# Nanobody replacements against a teleost cystatin domain

The surface covered by this nanobody consisted of one helix, the loop after it and the beginning of a strand in a cystatin domain-containing protein from teleost fish. All structures and binding effects described here were computed, not measured.

Target sequence: MAAADPAPAAPVATEDVDPNDPEVQACASFALESFSHFRQDPHLYSITKFYSVKRANIGGGQYDMDVEVTKAQPTTEEQAERDSSHTLTSPEAQVFRCQFVVLSVPWKNQRVLIQSTCTPVQQ

Starting nanobody: QLQLVESGGGLVQAGGSMRLSCAASRNIINYIGGWHRQAPGKQRELVAKIGIEFAYYADSVKGRFTISRDNTKNTVYLQMNSLKVEDTAVYYCAAYDGITGKQYWGQGTQVTVSS

In silico complex, binder last:
């Protein structure tokens, strides 16, 4: 097929998707892992809320996820015995609001992080 | 439910090497794999963690330990070289699901480094 320029990008239809959808979960895990890697720290992070998940029919699905990411504290099970001083409130951000955009490419067994934007949320 | 089973621990002379293996009961490619250790009377500490495109190491083991994984076997490894008496601990395999915030643990394997 000739590689003609398409008409000005007609809006690709997007639809809301259940965060429990297996591919959403996989894309979210992928994005979260990339986020932790770039921070280069010993902590673990989790998605504590999905504010919205939208999918565009691009490739195997392009997932736009608006989420809350929280730093796990502490990372060991000794936290149960540290109940009286489990964590001191840290001035560093513990919670982030993130926009993750992931393109699913299932025929290559790949996911591509298109966008990862995270900002601290005041406590 | 995810199960993790460690193997490979035992007694080793200081300066020696040892490789730990952790077999998972199912695919954990989307989890953060990890190794922790707990010496007698001390808190459990992170030794290393591994994701799809990164590995992280505690300062005390950098350059001596290497974490790796084989996703076709659902297995995470810890290669420990230049072992010191201070490395003596129970080593626990871990897998962390960032979506649920749940950390899964193995039962641990003893590593004892003798001088």
């Amino acid at each position: 097929m000739a590689a003609a320029d398409p008409a000005p990008a007609a809006p690709v239809a997007t639809e809301d998707v259940d965060p429990n959808d297996p591919e959403v979960q996989a894309c979210a895990s992928f994005a979260l892992e990339s986020f932790s890697h770039f921070r280069q720290d010993p902590h673990l992070y989790s998605i504590t809320k999905f504010y919205s998940v939208k999918r565009a029919n691009i490739g195997g699905g392009q997932y736009d996820m608006d989420v809350e990411v929280t730093k796990a504290q502490p990372t060991t099970e000794e936290q149960a015995e540290r109940d009286s001083s489990h964590t001191l409130t840290s001035p560093e951000a513990q919670v982030f609001r993130c926009q993750f955009v992931v393109l699913s490419v299932p025929w290559k067994n790949q996911r591509v992080l298109i966008q990862s934007t995270c900002t601290p949320v005041q406590q | 439910q995810l199960q993790l089973v460690e193997s490979g621990g035992g007694l080793v002379q200081a300066g020696g090497s040892m490789r730990l293996s952790c077999a998972a009961s199912r695919n954990i490619i989307n989890y953060i794999g990890g190794w922790h250790r707990q010496a007698p009377g001390k808190q459990r500490e992170l030794v290393a963690k591994i994701g799809i495109e990164f590995a992280y190491y505690a300062d005390s083991v950098k350059g001596r330990f290497t974490i790796s994984r084989d996703n076709t076997k659902n297995t995470v490894y810890l290669q420990m070289n230049s072992l010191k008496v201070e490395d003596t601990a129970v080593y626990y395999c871990a897998a962390y699901d960032g979506i649920t915030g749940k950390q899964y643990w193995g039962q641990g394997t003893q590593v004892t480094v003798s001088s």

Numbering is sequential along each chain and follows no antibody scheme. Each mutant was built on, and compared with, the template: the best design up to that point.

## Ile99Asn

The Ile99Asn mutant showed poorer predicted binding. In CDR3, Ile99 had rested against Ala28 and Ser29 of the target helix, whereas asparagine gave no reliable model of the complex. A polar amide probably suited this patch less well than a hydrocarbon.

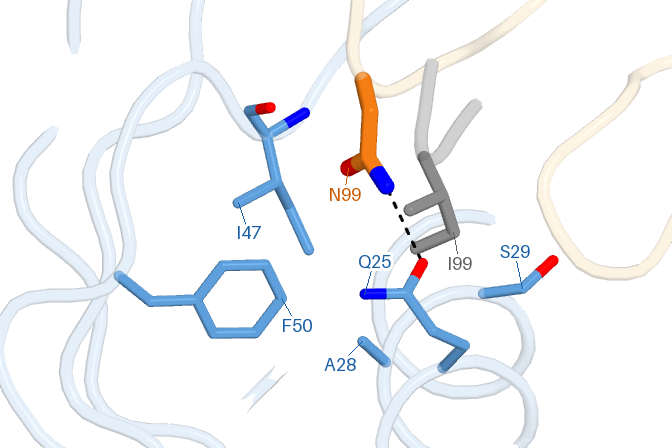
Ile99Asn, with the old side chain in gray, the new one in orange, and target Gln25, Ala28, Ser29, Ile47 and Phe50 in blue. Each close-up shows one of several predicted models, with close polar atoms joined by dashes; a bond that most other predictions lack is treated as absent in the text.

## Gly51Tyr

Following Gly51Tyr, the nanobody was predicted to bind more weakly. This CDR2 glycine had only grazed target Glu33. The mutant could not be placed with confidence, perhaps because there was no room for a ring.

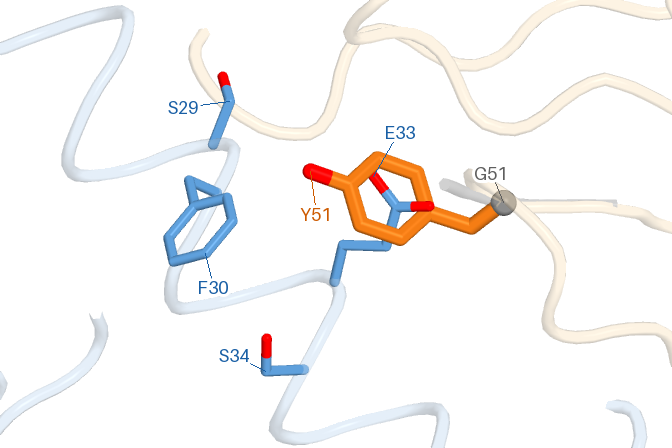
Gly51Tyr overlaid on the template's pose, with target Ser29, Phe30, Glu33 and Ser34.

## Ile99Gln

The Ile99Gln replacement seemed to hurt modelled binding. No dependable pose emerged, suggesting that a longer amide also failed to reproduce isoleucine's packing against target Ala28 and Ser29.

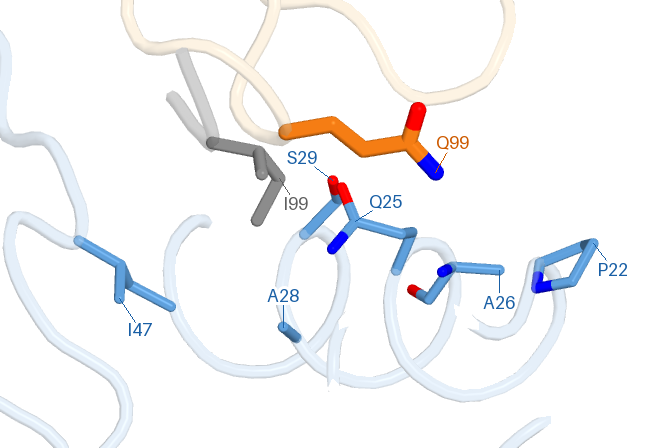
Ile99Gln overlaid on the template's pose, near target Gln25, Ala28, Ser29 and Ile47.

## Gln103Glu

The Gln103Glu mutant showed weaker computed binding. Gln103 in CDR3 had merely brushed target Leu44, and adding a negative charge left the pose uncertain. So marginal a contact did not explain the loss.

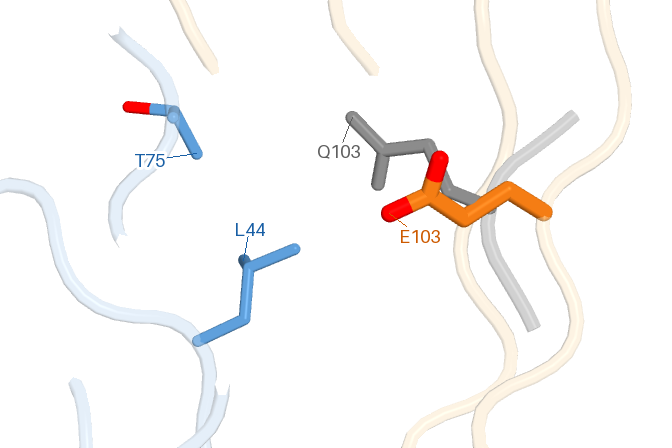
Gln103Glu with target Leu44 and Thr75.

## Tyr96Trp + Ile99Tyr

With Tyr96Trp + Ile99Tyr, the nanobody was expected to bind less tightly. Tyr96 in CDR3 had lain against target Leu44 and Tyr45, hydrogen-bonding to the latter's backbone, while Ile99 met the helix. No convincing complex was obtained. The larger side chains may have crowded the interface, but neither could be blamed individually.

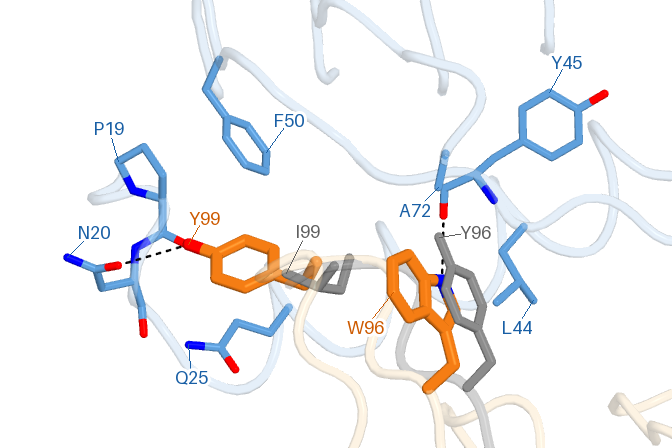
Tyr96Trp + Ile99Tyr near target Gln25, Leu44, Tyr45, Phe50 and Ala72.

## Gly51Trp

Gly51Trp appeared to harm predicted binding. As with tyrosine, putting a bulky ring where glycine had skimmed target Glu33 gave no trustworthy pose, again suggesting limited space.

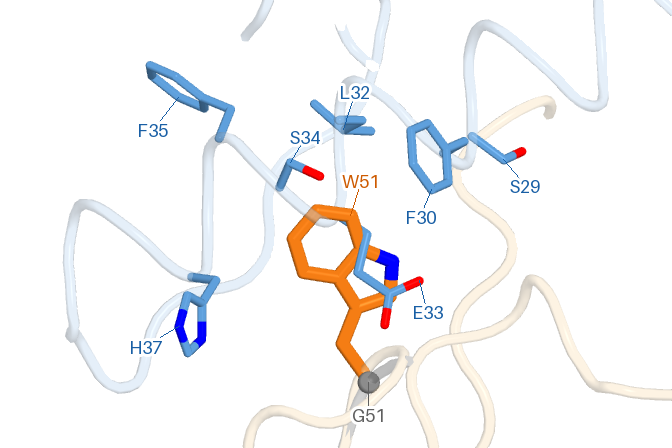
Gly51Trp overlaid on the template's pose, near target Phe30, Glu33, Ser34 and His37.

## Ile99Thr

The Ile99Thr mutant showed reduced binding in the predictions. Threonine kept isoleucine's branching but offered less nonpolar surface to target Ala28 and Ser29, and its placement was unreliable. Branching alone was apparently insufficient.

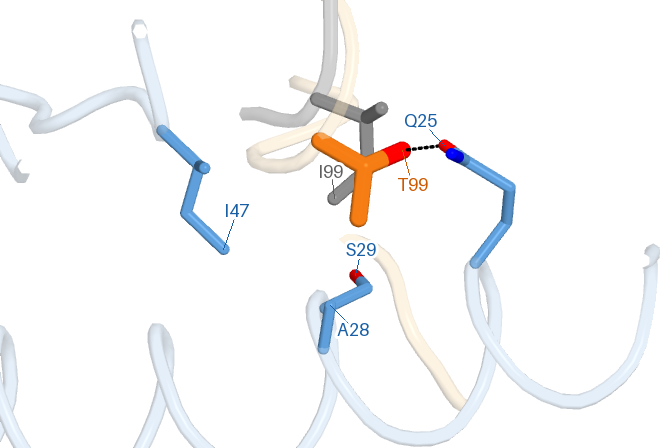
Ile99Thr with target Gln25, Ala28, Ser29 and Ile47.

## Tyr96Phe

Following Tyr96Phe, the nanobody was predicted to bind far more strongly, and this mutant became the template. Removing the hydroxyl cost the hydrogen bond to target Tyr45, but the ring still lay against Leu44 and Tyr45 and now reached Ser46.

Elsewhere, the binder gained backbone hydrogen bonds from Asn30 to target Ser29 and from Glu53 and Phe54 to target Glu33, although binder Ile52 stopped packing against Glu33. The less polar ring may have let the whole nanobody settle better, outweighing the lost bond.

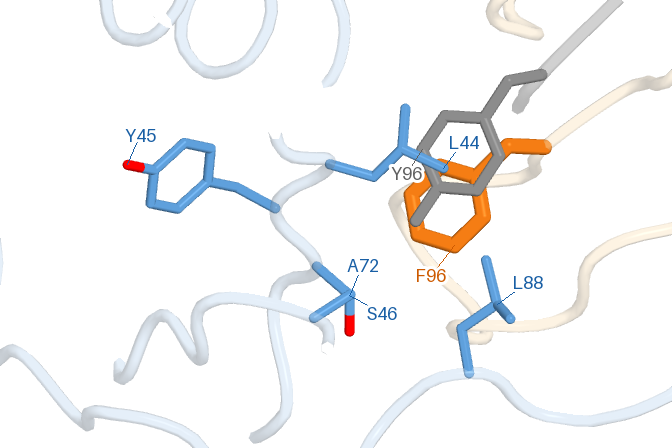
Tyr96Phe with target Leu44, Tyr45, Ser46, Ala72 and Leu88.

## Ile52Asn + Ile99Leu

Ile52Asn + Ile99Leu seemed to help computed binding, and both replacements entered the template. In CDR2, Asn52 kept the backbone hydrogen bond to target Glu33 and added a side-chain bond and packing there. Ile99 had by now been touching target Gln25, Ala28 and Phe50; leucine kept the first two and exchanged Phe50 for Ser29 and Ile47.

The pose shifted, removing the contact of binder Asn30 with target Ala26 and the backbone bond of binder Phe54 to Glu33. The gain could have come from a polar partner for the carboxylate, a better-shaped aliphatic side chain, or both.

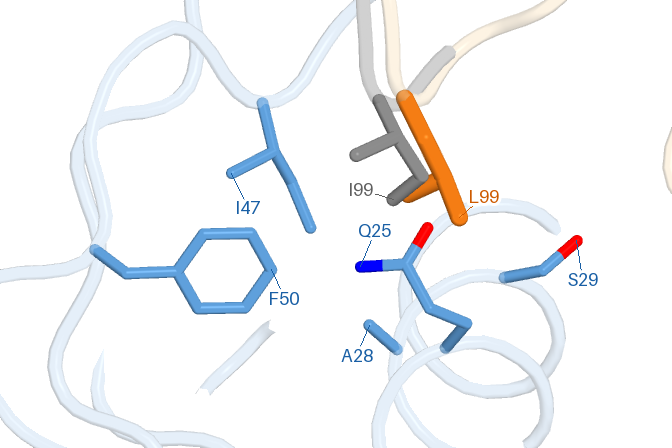
Ile99Leu with target Gln25, Ala28, Ser29, Ile47 and Phe50.

## Phe54Ile

The Phe54Ile mutant showed much poorer predicted binding. The CDR2 ring had covered Glu33, Ser36 and His37 on the target helix, and isoleucine yielded no credible pose. This site probably needed a broad, flat side chain as well as a hydrophobic one.

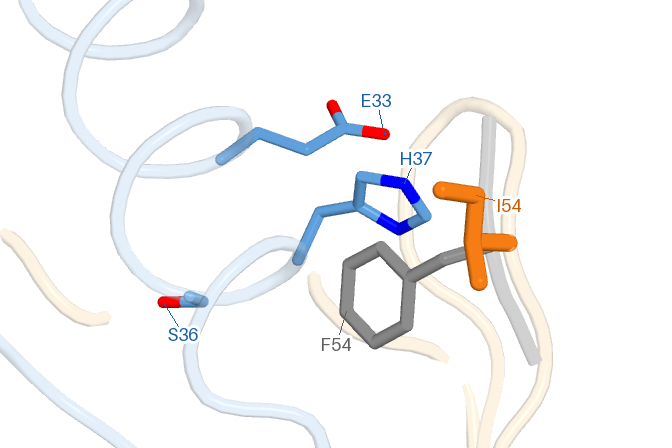
Phe54Ile overlaid on the template's pose, with target Glu33, Ser36 and His37.

## Phe54Val

After Phe54Val, the modelled nanobody bound far more weakly. Valine touched target His37 and made a backbone hydrogen bond to Glu33, but lacked the ring's packing against Glu33 and Ser36. The pose moved, and binder Asn52 lost its side-chain contacts with Glu33. Valine was likely too small to span this stretch of helix.

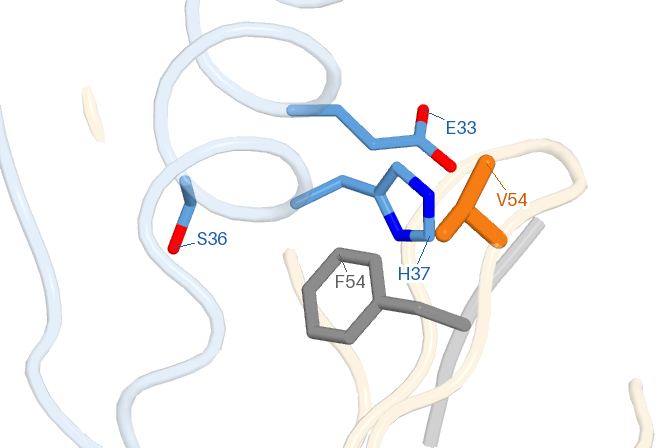
Phe54Val with target Glu33, Ser36 and His37.

## Gly51Lys + Leu99Val

Gly51Lys + Leu99Val seemed to hurt predicted binding badly. The complex could not be modelled reliably. Lysine may have been too large for the glycine's place beside target Glu33, despite the complementary charge, or valine too short to retain leucine's contacts with target Gln25, Ala28, Ser29 and Ile47. The two effects were not separated.

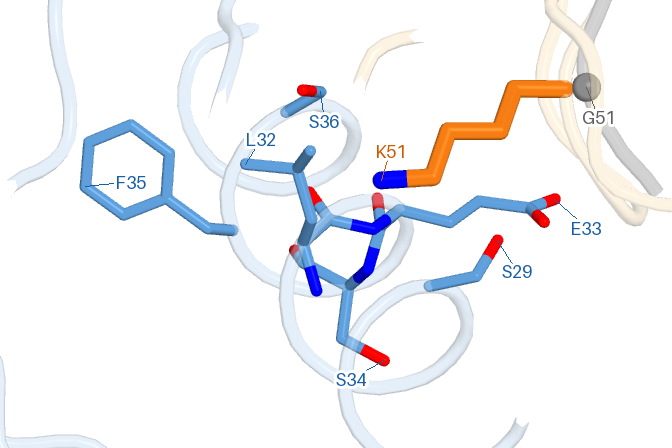
Gly51Lys overlaid on the template's pose, near target Ser29, Leu32, Glu33 and Ser36.

## Glu53Arg

The Glu53Arg mutant showed far better predicted binding and became the template. Glu53 in CDR2 had offered only a backbone hydrogen bond to target Glu33. Arginine kept this and added a salt bridge to the same residue. It also lay against target Phe30 and hydrogen-bonded to Ser34 and the Phe30 backbone.

Reversing the charge plausibly turned repulsion between two acids into attraction, while the long side chain reached more of the helix. The gain came even though binder Asn52 lost its side-chain bond and packing with Glu33.

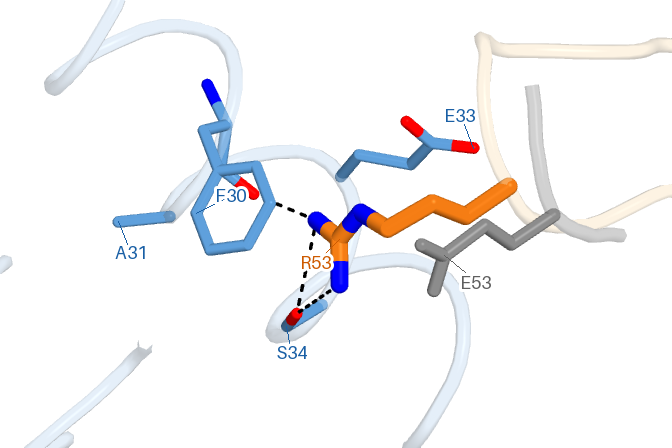
Glu53Arg with target Phe30, Ala31, Glu33 and Ser34.

## Phe54Arg

Following Phe54Arg, the nanobody was expected to bind much more weakly. The new arginine touched target His37 but lost phenylalanine's packing and backbone bond with Glu33. Binder Arg53 also lost its salt bridge and its bond to the target Phe30 backbone, so a second positive charge in place of the ring seemed to unsettle the first.

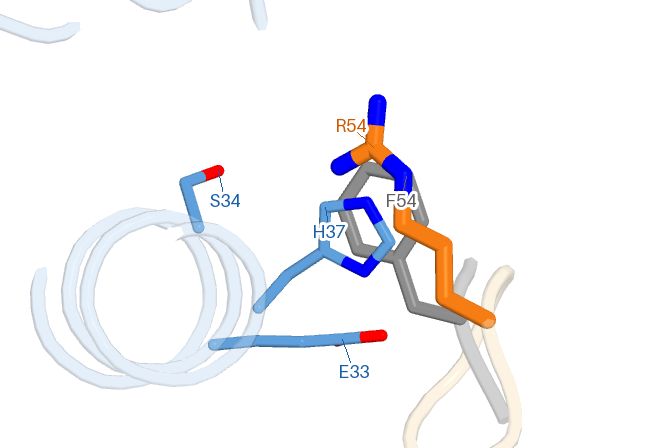
Phe54Arg with target Glu33, Ser34 and His37.

## Phe96Trp + Leu99Ser

Phe96Trp + Leu99Ser appeared to damage computed binding severely. Tryptophan kept contact with target Leu44, Tyr45 and Ala72 and bonded to the Tyr45 backbone, but lost Ser46. Serine scarcely reached target Gln25 and Ile47, whereas leucine had packed against both and against Ala28.

Binder Asn30 lost its bond to target Ser29, and binder Arg53 its salt bridge and bond to Phe30. Reduced nonpolar packing was a plausible cause, although neither replacement was tested alone.

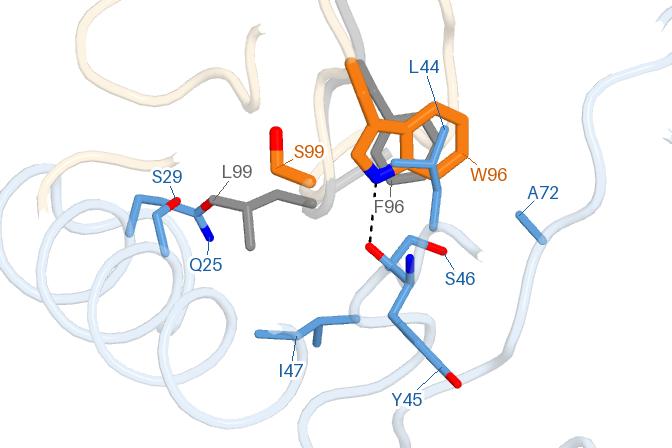
Phe96Trp + Leu99Ser near target Gln25, Leu44, Tyr45, Ser46, Ile47 and Ala72.

## Phe54Ser + Tyr56Asn

The Phe54Ser + Tyr56Asn mutant showed far poorer modelled binding. Ser54 retained the contact with target His37 and the backbone bond to Glu33, but traded packing against Glu33 for a side-chain hydrogen bond. Tyr56, also in CDR2, had rested on target loop residues Gln40, Asp41 and Pro42, whereas asparagine only brushed His37. One new polar contact apparently could not make up for two missing rings.

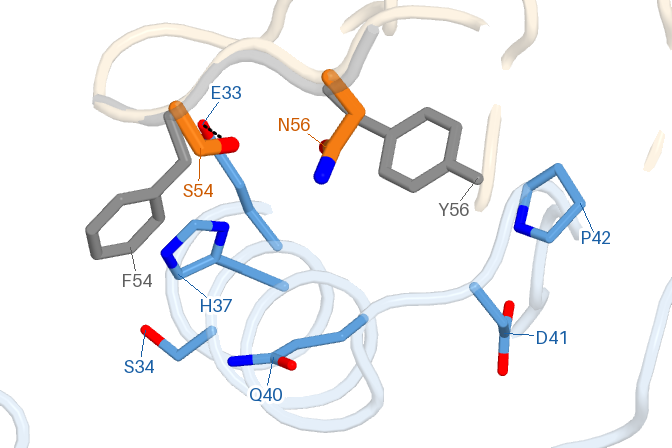
Phe54Ser + Tyr56Asn near target Glu33, His37, Gln40, Asp41 and Pro42.

## Ile52Asn + Glu53Arg + Tyr96Phe + Ile99Leu

The best design carried these four replacements and was predicted to bind far better than the starting nanobody, with a confidently modelled interface.

Final nanobody: QLQLVESGGGLVQAGGSMRLSCAASRNIINYIGGWHRQAPGKQRELVAKIGNRFAYYADSVKGRFTISRDNTKNTVYLQMNSLKVEDTAVYYCAAFDGLTGKQYWGQGTQVTVSS

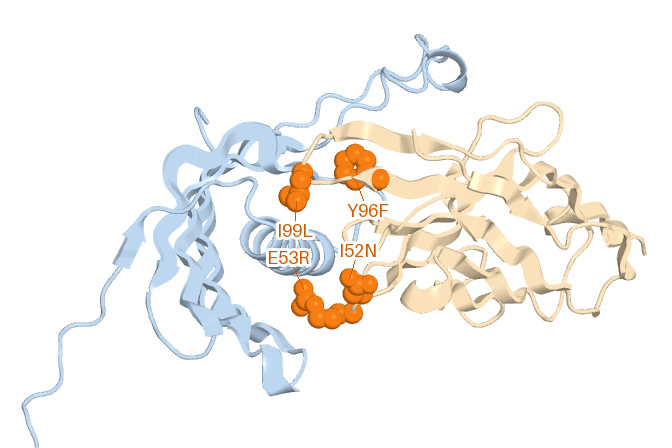
The whole final complex, with the target in pale blue, the binder in pale orange and the side chains that differ from the start as orange spheres.

## What the predictions favored

Along the target helix, the predictions favored a binder that engaged Glu33 through the backbone of positions 52 to 54, with arginine at 53 for a salt bridge and phenylalanine at 54 to cover Glu33 and His37. Binder Tyr56, Lys49 and framework Leu46 held the following loop, although none was varied alone.

In CDR3, phenylalanine was preferred at 96, against target Leu44, Tyr45, Ser46 and Ala72, while binder Gly98 paired its backbone with target Ile47. Position 99 suited a sizeable aliphatic side chain, though leucine's advantage over isoleucine was seen only alongside Asn52.

The predictions disfavored bulk at binder position 51, polar residues at 99, acids at 53 and 103, and every tested departure from the ring at 54. Mutants that gained a hydrogen bond while giving up substantial packing fared poorly.